Redesigning a nanobody against Sphingopyxis DnaA

The target is the chromosomal replication initiator DnaA from Sphingopyxis, possibly a single domain of it: MTASPLDPRQLARDADAPLAVVRFLFAAAEDDPTLVRLIRGGALDQETVKLRRAIILVSKLHAYASLPQIGRALNRDHSSIQRSLNEAIQMLVEDASFRALCRQIVQTCARFRSAA

The starting nanobody, numbered sequentially rather than by an antibody scheme, is: QVQLVESGGGVVQTGDSLMLSCTVSGHISNIPEAGWFRQTPRKQREFVAAIHVPTDFPIYGNSVKGRFTVSRDNAKNMVYLRMNSLKPEDTAVYFCAVTDASSGRYSLFLDFNYWGQGTQVTVSS

Co-folded model of the target and the binder:
């Protein structure tokens, strides 16, 4: 199977995942399809793990997504998402650069929602 | 303007429980995030707990995880911190803090803009 270029709307449909979560994924990956695939895959390097944790946390808090919904967007089961969420909460408390990453992801995606 | 008033502090013994309350008043319609911090005289302010109000999702500092519970009552604009199994190391001035929906829809993750004056908790051996 040849891979198609990644599109957030198509990925959300294919994964049966909330578009908002998939848009956080693409924001974290800076729209780089290689990085989207790494985040959804098994990569364990420090930077990919940090991005994955940020996506999970902002999806829970700002997309109001369930753990299974986030898991479908990230190609992971919900128990894996729960463990990563617990780790993300610890990083949020302890690491200012992680807090800045989470804010940046949310701010990047704000243009896709109605302004109030 | 928004005002926060903490109550429920006091002197207790190691192992005791205590509940702190924070009353939020003023021109505020929704509280997206509320939290608790603590400070001793010679240390930086330490994060204790926070709650993301729309999802009822709590976040705890490592030193209090499993012992403290943050909660809220939106009808009364109240935020609570239940503290169980208190230790002398928990002795501090406890501050509540909130973000306000009018501060922006992008309020994230411990970016509180209103703070109370604090309430003293002292845990004796």
């Amino acid at each position: 199977m040849t891979a198609s270029p990644l599109d957030p709307r198509q990925l959300a449909r294919d994964a049966d995942a909330p578009l908002a979560v998939v848009r956080f994924l693409f924001a974290a990956a800076e729209d780089d399809p290689t990085l989207v695939r790494l985040i959804r895959g098994g990569a364990l390097d420090q930077e990919t793990v940090k991005l994955r944790r940020a996506i999970i946390l902002v999806s829970k808090l700002h997309a109001y997504a369930s753990l299974p919904q986030i898991g479908r967007a990230l190609n992971r089961d919900h128990s894996s998402i729960q463990r990563s969420l617990n780790e993300a909460i610890q990083m949020l408390v302890e690491d200012a650069s992680f807090r800045a990453l989470c804010r940046q992801i949310v701010q990047t995606c704000a243009r896709f929602r109605s302004a109030a | 303007q928004v005002q926060l008033v903490e109550s429920g502090g006091g002197v207790v013994q190691t192992g005791d429980s205590l509940m702190l309350s924070c009353t939020v008043s003023g021109h505020i319609s929704n509280i997206p995030e509320a939290g608790w911090f603590r400070q001793t005289p010679r240390k930086q302010r330490e994060f204790v707990a926070a709650i993301h109000v729309p999802t009822d999702f709590p976040i705890y500092g490592n030193s209090v995880k499993g012992r403290f519970t943050v909660s809220r009552d939106n009808a009364k604009n109240m935020v609570y911190l239940r503290m169980n199994s208190l230790k002398p190391e928990d002795t501090a001035v406890y501050f509540c803090a909130v973000t306000d929906a009018s501060s922006g829809r992008y309020s994230l993750f411990l970016d509180f803009n209103y703070w109370g004056q604090g309430t003293q908790v002292t845990v004796s051996s």

All structures and changes in binding described here are predictions, not measurements.

The first trial makes the CDR2 and CDR3 replacements Phe57Met/Ile59Val/Asp111Glu. Phe57 rests against the target's Lys60, Leu61, Leu85 and Ile89, Ile59 also touches Ile89, and Asp111 forms a salt bridge with target Arg103. Predicted binding remains comparable, so the starting design stays as the current lead. Met57 keeps Leu61 and Ile89, Val59 keeps Ile89, and Glu111 preserves the salt bridge. Each replacement retains the hydrophobic or acidic character of the original, which probably explains the tolerance.

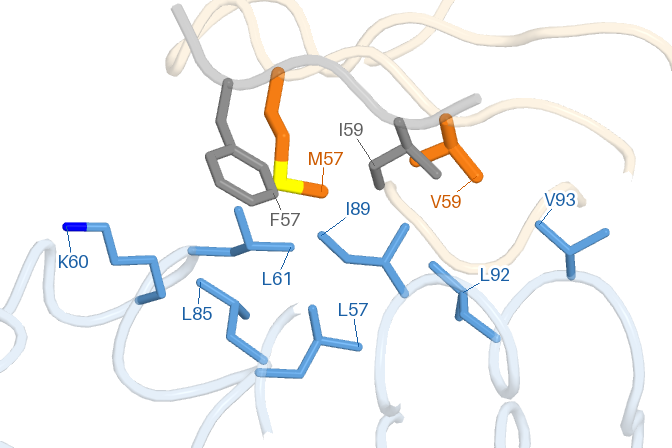
Phe57Met and Ile59Val near target Lys60, Leu61, Leu85 and Ile89, with old side chains in gray, new ones in orange and target residues in blue. Throughout, dashed lines are the polar contacts of just the one model drawn; a bond that most other predictions lack is treated as absent in the text.

Phe57Pro/Ile59His/Asp111Trp revisits the same hydrophobic contacts and salt bridge. The short version: likely much worse binding. The variant has no reliable modelled placement, so its contacts are unknown. Proline restricts the backbone, histidine brings polarity to a greasy surface, and tryptophan cannot form a salt bridge. Any of these could contribute.

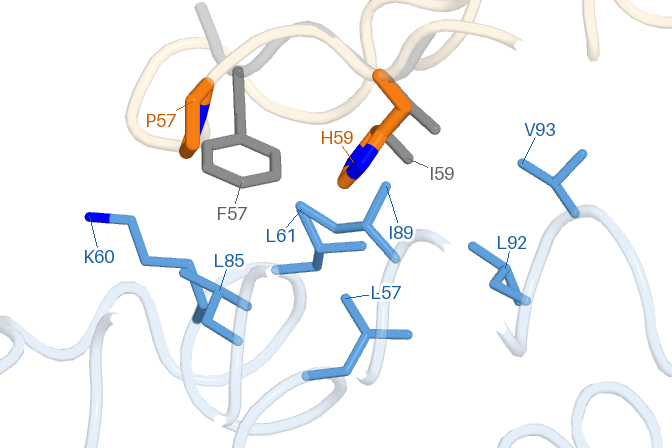
Phe57Pro and Ile59His, overlaid on the lead's pose, near target Leu61, Leu85 and Ile89.

Next comes Pro54Lys/Leu108Asp/Phe109Tyr. Pro54 lies against target Tyr64, Leu108 against target Arg103, and Phe109 among the target's Leu61, Leu92 and Cys102. The predicted outcome is a large loss of binding, with no dependable docking arrangement. Tyrosine may place a hydroxyl in nonpolar surroundings, where it is costly to bury, but the new charges at 54 and 108 are also suspects.

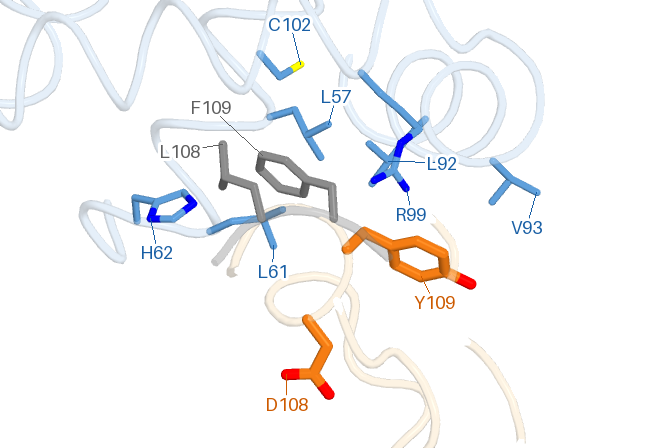
Phe109Tyr and Leu108Asp near target Leu61, His62, Leu92 and Cys102.

Phe109Asn/Leu110Asp changes that same phenylalanine and its neighbour, which only grazes the target's Leu92, Val93 and Arg99. Predicted binding deteriorates sharply, and the position of the binder becomes uncertain. Small polar side chains give up water to enter an interface, and this largely hydrophobic patch probably offers little in return.

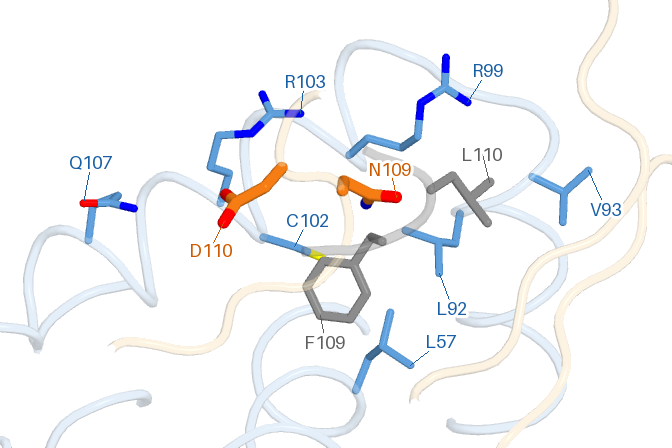
Phe109Asn and Leu110Asp near target Leu92, Val93, Arg99 and Cys102.

The next trial is His52Ile/Ile59Trp/Tyr106His. His52 contacts target Leu61 and hydrogen-bonds to its backbone, Ile59 touches target Ile89, and Tyr106 leans on target Ala110. In short, binding is likely worse. No trustworthy pose emerges. Isoleucine cannot make the side-chain hydrogen bond and tryptophan may crowd the surface around Ile89, but their effects cannot be separated from that of His106.

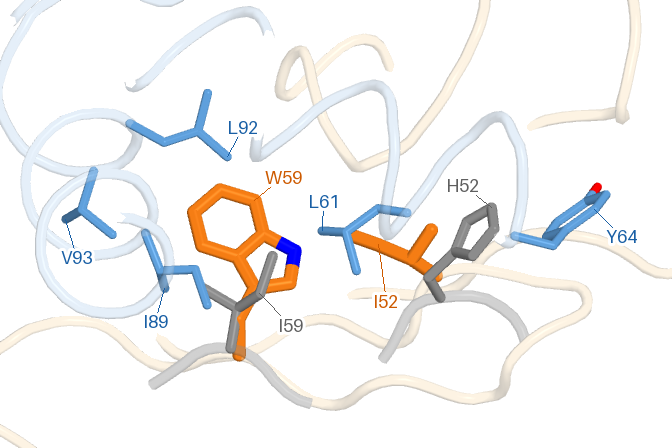
Ile59Trp and His52Ile near target Leu61, Tyr64 and Ile89.

In Thr55Ser/Ile59Leu/Ser107His, the outgoing residues touch target Tyr64, touch target Ile89 and brush target His62, respectively. The outcome is no real change in predicted binding, and the starting design remains the current lead. Ser55 and Leu59 keep their predecessors' partners, while His107 finds no lasting contact. Elsewhere, the binder's Leu110 settles against target Val93 and its Asn62 loses a hydrogen bond to target Glu94. Position 59 seems to accept several medium-sized aliphatic side chains.

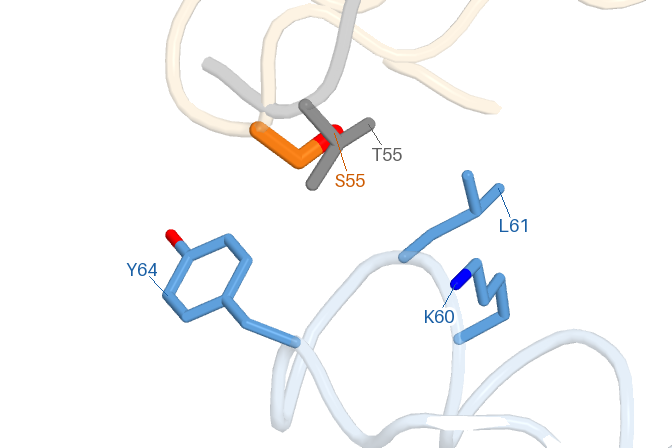
Thr55Ser near target Lys60, Leu61 and Tyr64.

Tyr106Pro is a single replacement in CDR3, removing the ring that leans on target Ala110. Predicted binding improves, and this variant becomes the current lead. Pro106 only skims target Val106, so new contacts do not explain the gain. Shedding a bulky aromatic side chain may let the loop sit more comfortably.

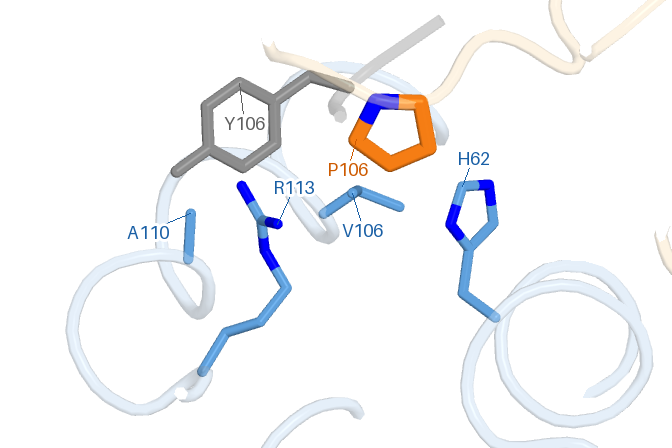
Tyr106Pro near target His62, Val106, Ala110 and Arg113.

On this background comes Arg105Ile/Leu110Ala. Arg105 has no steady partner on the target, while Leu110 now rests on target Arg99. The short version is likely worse binding, with no well-defined complex. Alanine is probably too short to cover the surface that leucine reaches, although losing Arg105 could also affect the loop.

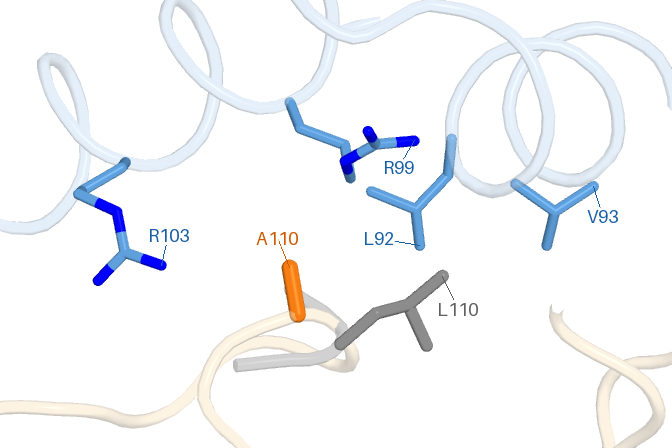
Leu110Ala near target Leu92, Val93, Arg99 and Arg103.

Ile59Tyr/Leu110Met/Asp111Tyr alters the residues that meet the target's Ile89, Arg99 and Arg103, respectively. The result is a predicted loss of binding. Tyr59 reaches target Leu92 as well as Ile89, and Met110 spreads over target Leu92, Val93 and Arg99, but Tyr111 makes no persistent contact. The missing salt bridge is a plausible cost, as is extra bulk at 59. Touching more of the target does not guarantee a better design.

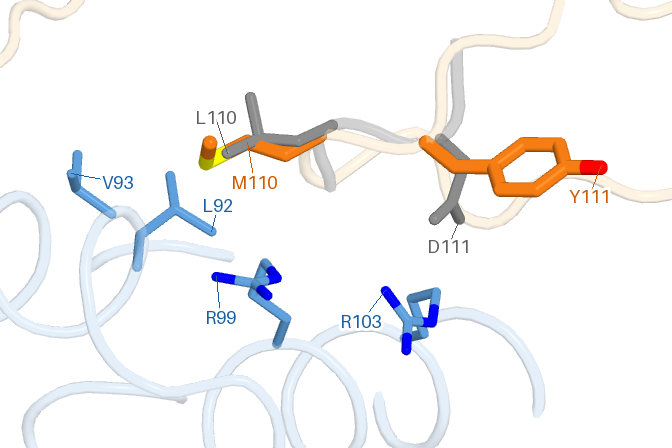
Leu110Met and Asp111Tyr near target Leu92, Val93, Arg99 and Arg103.

His52Asn/Arg105Glu/Leu110Pro replaces the histidine on target Leu61, an arginine with no steady contact, and the leucine on target Arg99. Modelled binding deteriorates, and the variant cannot be placed with confidence. Proline at 110 shortens the hydrophobic reach and may distort the loop, but the smaller residue at 52 or the charge reversal at 105 could matter as much.

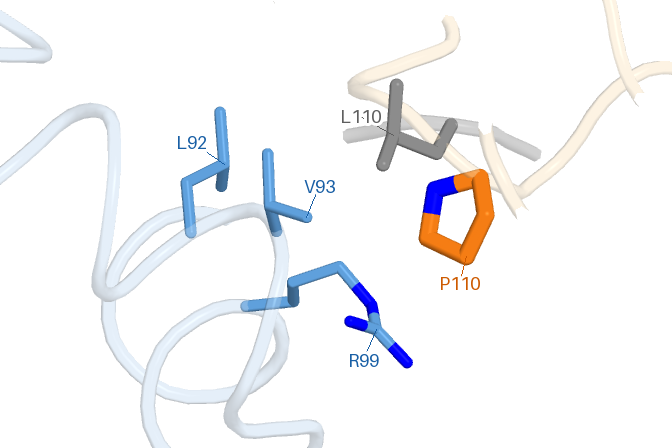
Leu110Pro, overlaid on the lead's pose, near target Leu92, Val93 and Arg99.

Phe109Ala trims to a methyl group the side chain that, in the current lead, sits among the target's Val58, Leu92 and Cys102. The verdict: likely much worse binding. No convincing pose remains. Because this replacement stands alone, the loss can be assigned to position 109. Together with the tyrosine and asparagine variants, it suggests a pocket that needs a large, fully nonpolar ring.

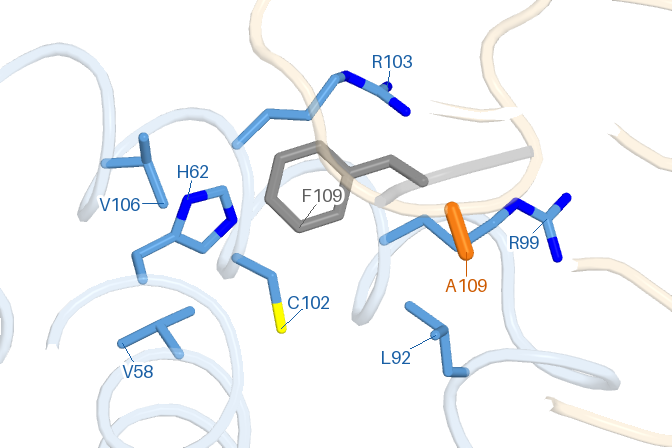
Phe109Ala near target Val58, Leu92, Cys102 and Val106.

Pro54Thr/Phe57Tyr/Ile59Leu returns to CDR2, where Pro54 touches target Tyr64, Phe57 touches target Leu61 and Ile89, and Ile59 shares Ile89. The predicted outcome is no real change in binding, so these replacements are not kept. Thr54 stays on Tyr64 and adds a backbone hydrogen bond to it, Tyr57 lies on target Lys60, Leu61 and Leu85, and Leu59 spans Leu61 and Ile89. The binder's Thr55 also hydrogen-bonds to the Leu61 backbone. This face seems to accept several roughly equivalent arrangements.

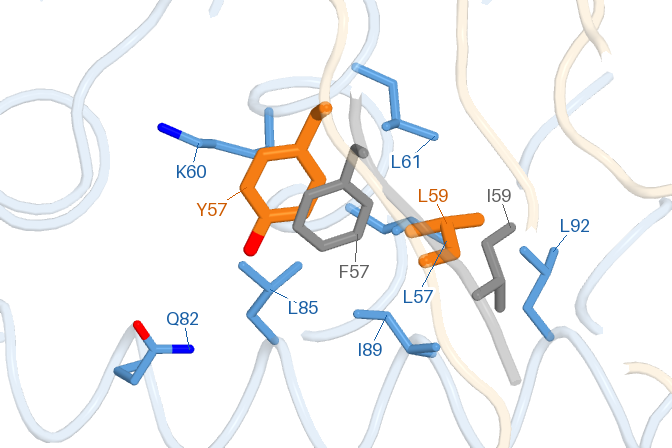
Phe57Tyr and Ile59Leu near target Lys60, Leu61, Leu85 and Ile89.

Phe57Tyr/Pro106Phe changes the ring on target Leu61 and Ile89 along with the proline that skims target Val106. Predicted binding deteriorates. Tyr57 keeps both partners and adds target Lys60, while Phe106 merely brushes target His62. Since Tyr57 is tolerated in the previous trial, suspicion falls on Phe106, consistent with a bulky ring being unwelcome there.

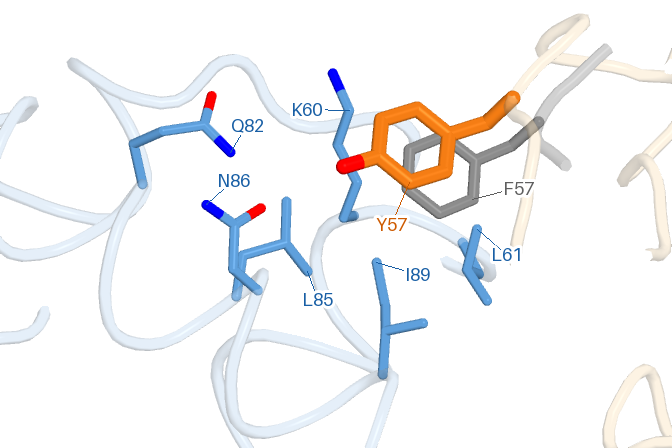
Phe57Tyr near target Lys60, Leu61, Leu85 and Ile89.

Ser103Asp/Pro106Asn/Leu108Gly lies entirely within CDR3. Ser103 has no steady target contact, and Pro106 and Leu108 only graze target Val106 and His62, respectively. In brief, binding is likely much better, and this becomes the current lead. The binder's Asp103 still has no lasting partner, but Asn106 rests against target Val106. The backbones of Gly108 and Phe109 now hydrogen-bond to target Arg103, and Leu110 gains target Leu92. Glycine's flexibility and the removal of proline may let the loop turn its backbone toward the arginine, though no single replacement can be credited.

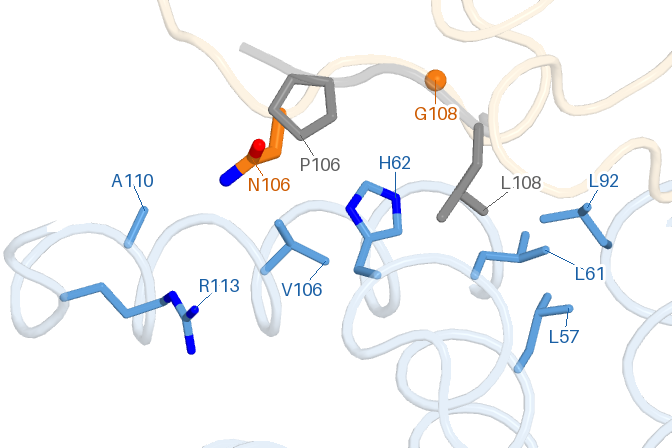
Leu108Gly and Pro106Asn near target Leu61, His62 and Val106.

Val53Ile/Thr99Asp changes a CDR2 residue and a CDR3 residue, neither in steady contact with the target. The outcome is a predicted gain in binding, and both replacements are carried forward. The new residues also stay off the target, yet the binder's Thr55 gains target Leu61, Asn106 gains target Gln107, and Phe109 gains target Arg99, while Asp111 stops packing against target Arg103. The effect is presumably indirect, perhaps through loop shape, and the contacts do not show which replacement matters.

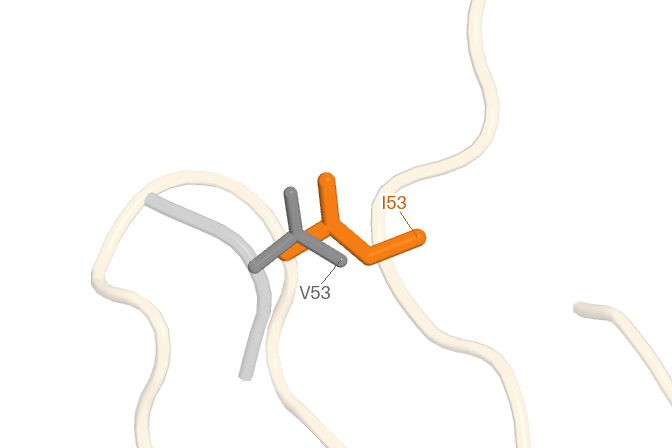
Val53Ile, with no target residue close enough to be drawn.

That design is the best overall. It differs from the start by Val53Ile/Thr99Asp/Ser103Asp/Tyr106Asn/Leu108Gly, has a confidently modelled interface, and is predicted to bind far better.

Its sequence is: QVQLVESGGGVVQTGDSLMLSCTVSGHISNIPEAGWFRQTPRKQREFVAAIHIPTDFPIYGNSVKGRFTVSRDNAKNMVYLRMNSLKPEDTAVYFCAVDDASDGRNSGFLDFNYWGQGTQVTVSS

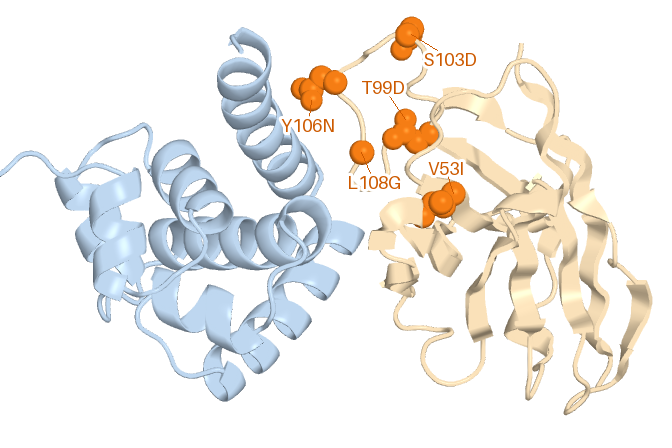
The whole final complex, with the target in pale blue, the binder in pale orange and side chains that differ from the start as orange spheres.

Against this mostly helical site, the predictions favor a hydrophobic anchor with hydrogen bonds around it. The anchor is the binder's Phe109, enclosed by the target's Leu57, Val58, His62, Leu92, Arg99, Cys102, Arg103 and Val106. Beside it, Leu110 covers target Leu92, Val93 and Arg99. The loop before them fares best with compact residues: Gly108 joins Phe109 in backbone hydrogen bonds to target Arg103, and Asn106 hydrogen-bonds to target Gln107.

CDR2 covers the area around target Leu61. The predictions favor keeping His52 there, with threonine or serine at 55 against target Tyr64, and phenylalanine, tyrosine or methionine at 57. From the framework, Phe47 meets target Val93 and Asn62 hydrogen-bonds to target Gln90, though neither is varied. An aliphatic residue at 59 and an acid at 111 remain the safer choices, even though neither features among the final design's main contacts.

The clearest thing to avoid, by these predictions, is shrinking Phe109. Evidence from combined replacements also argues against polar groups at 109, short or charged residues at 110, proline at 57, and aromatic side chains at 59, 106 and 111.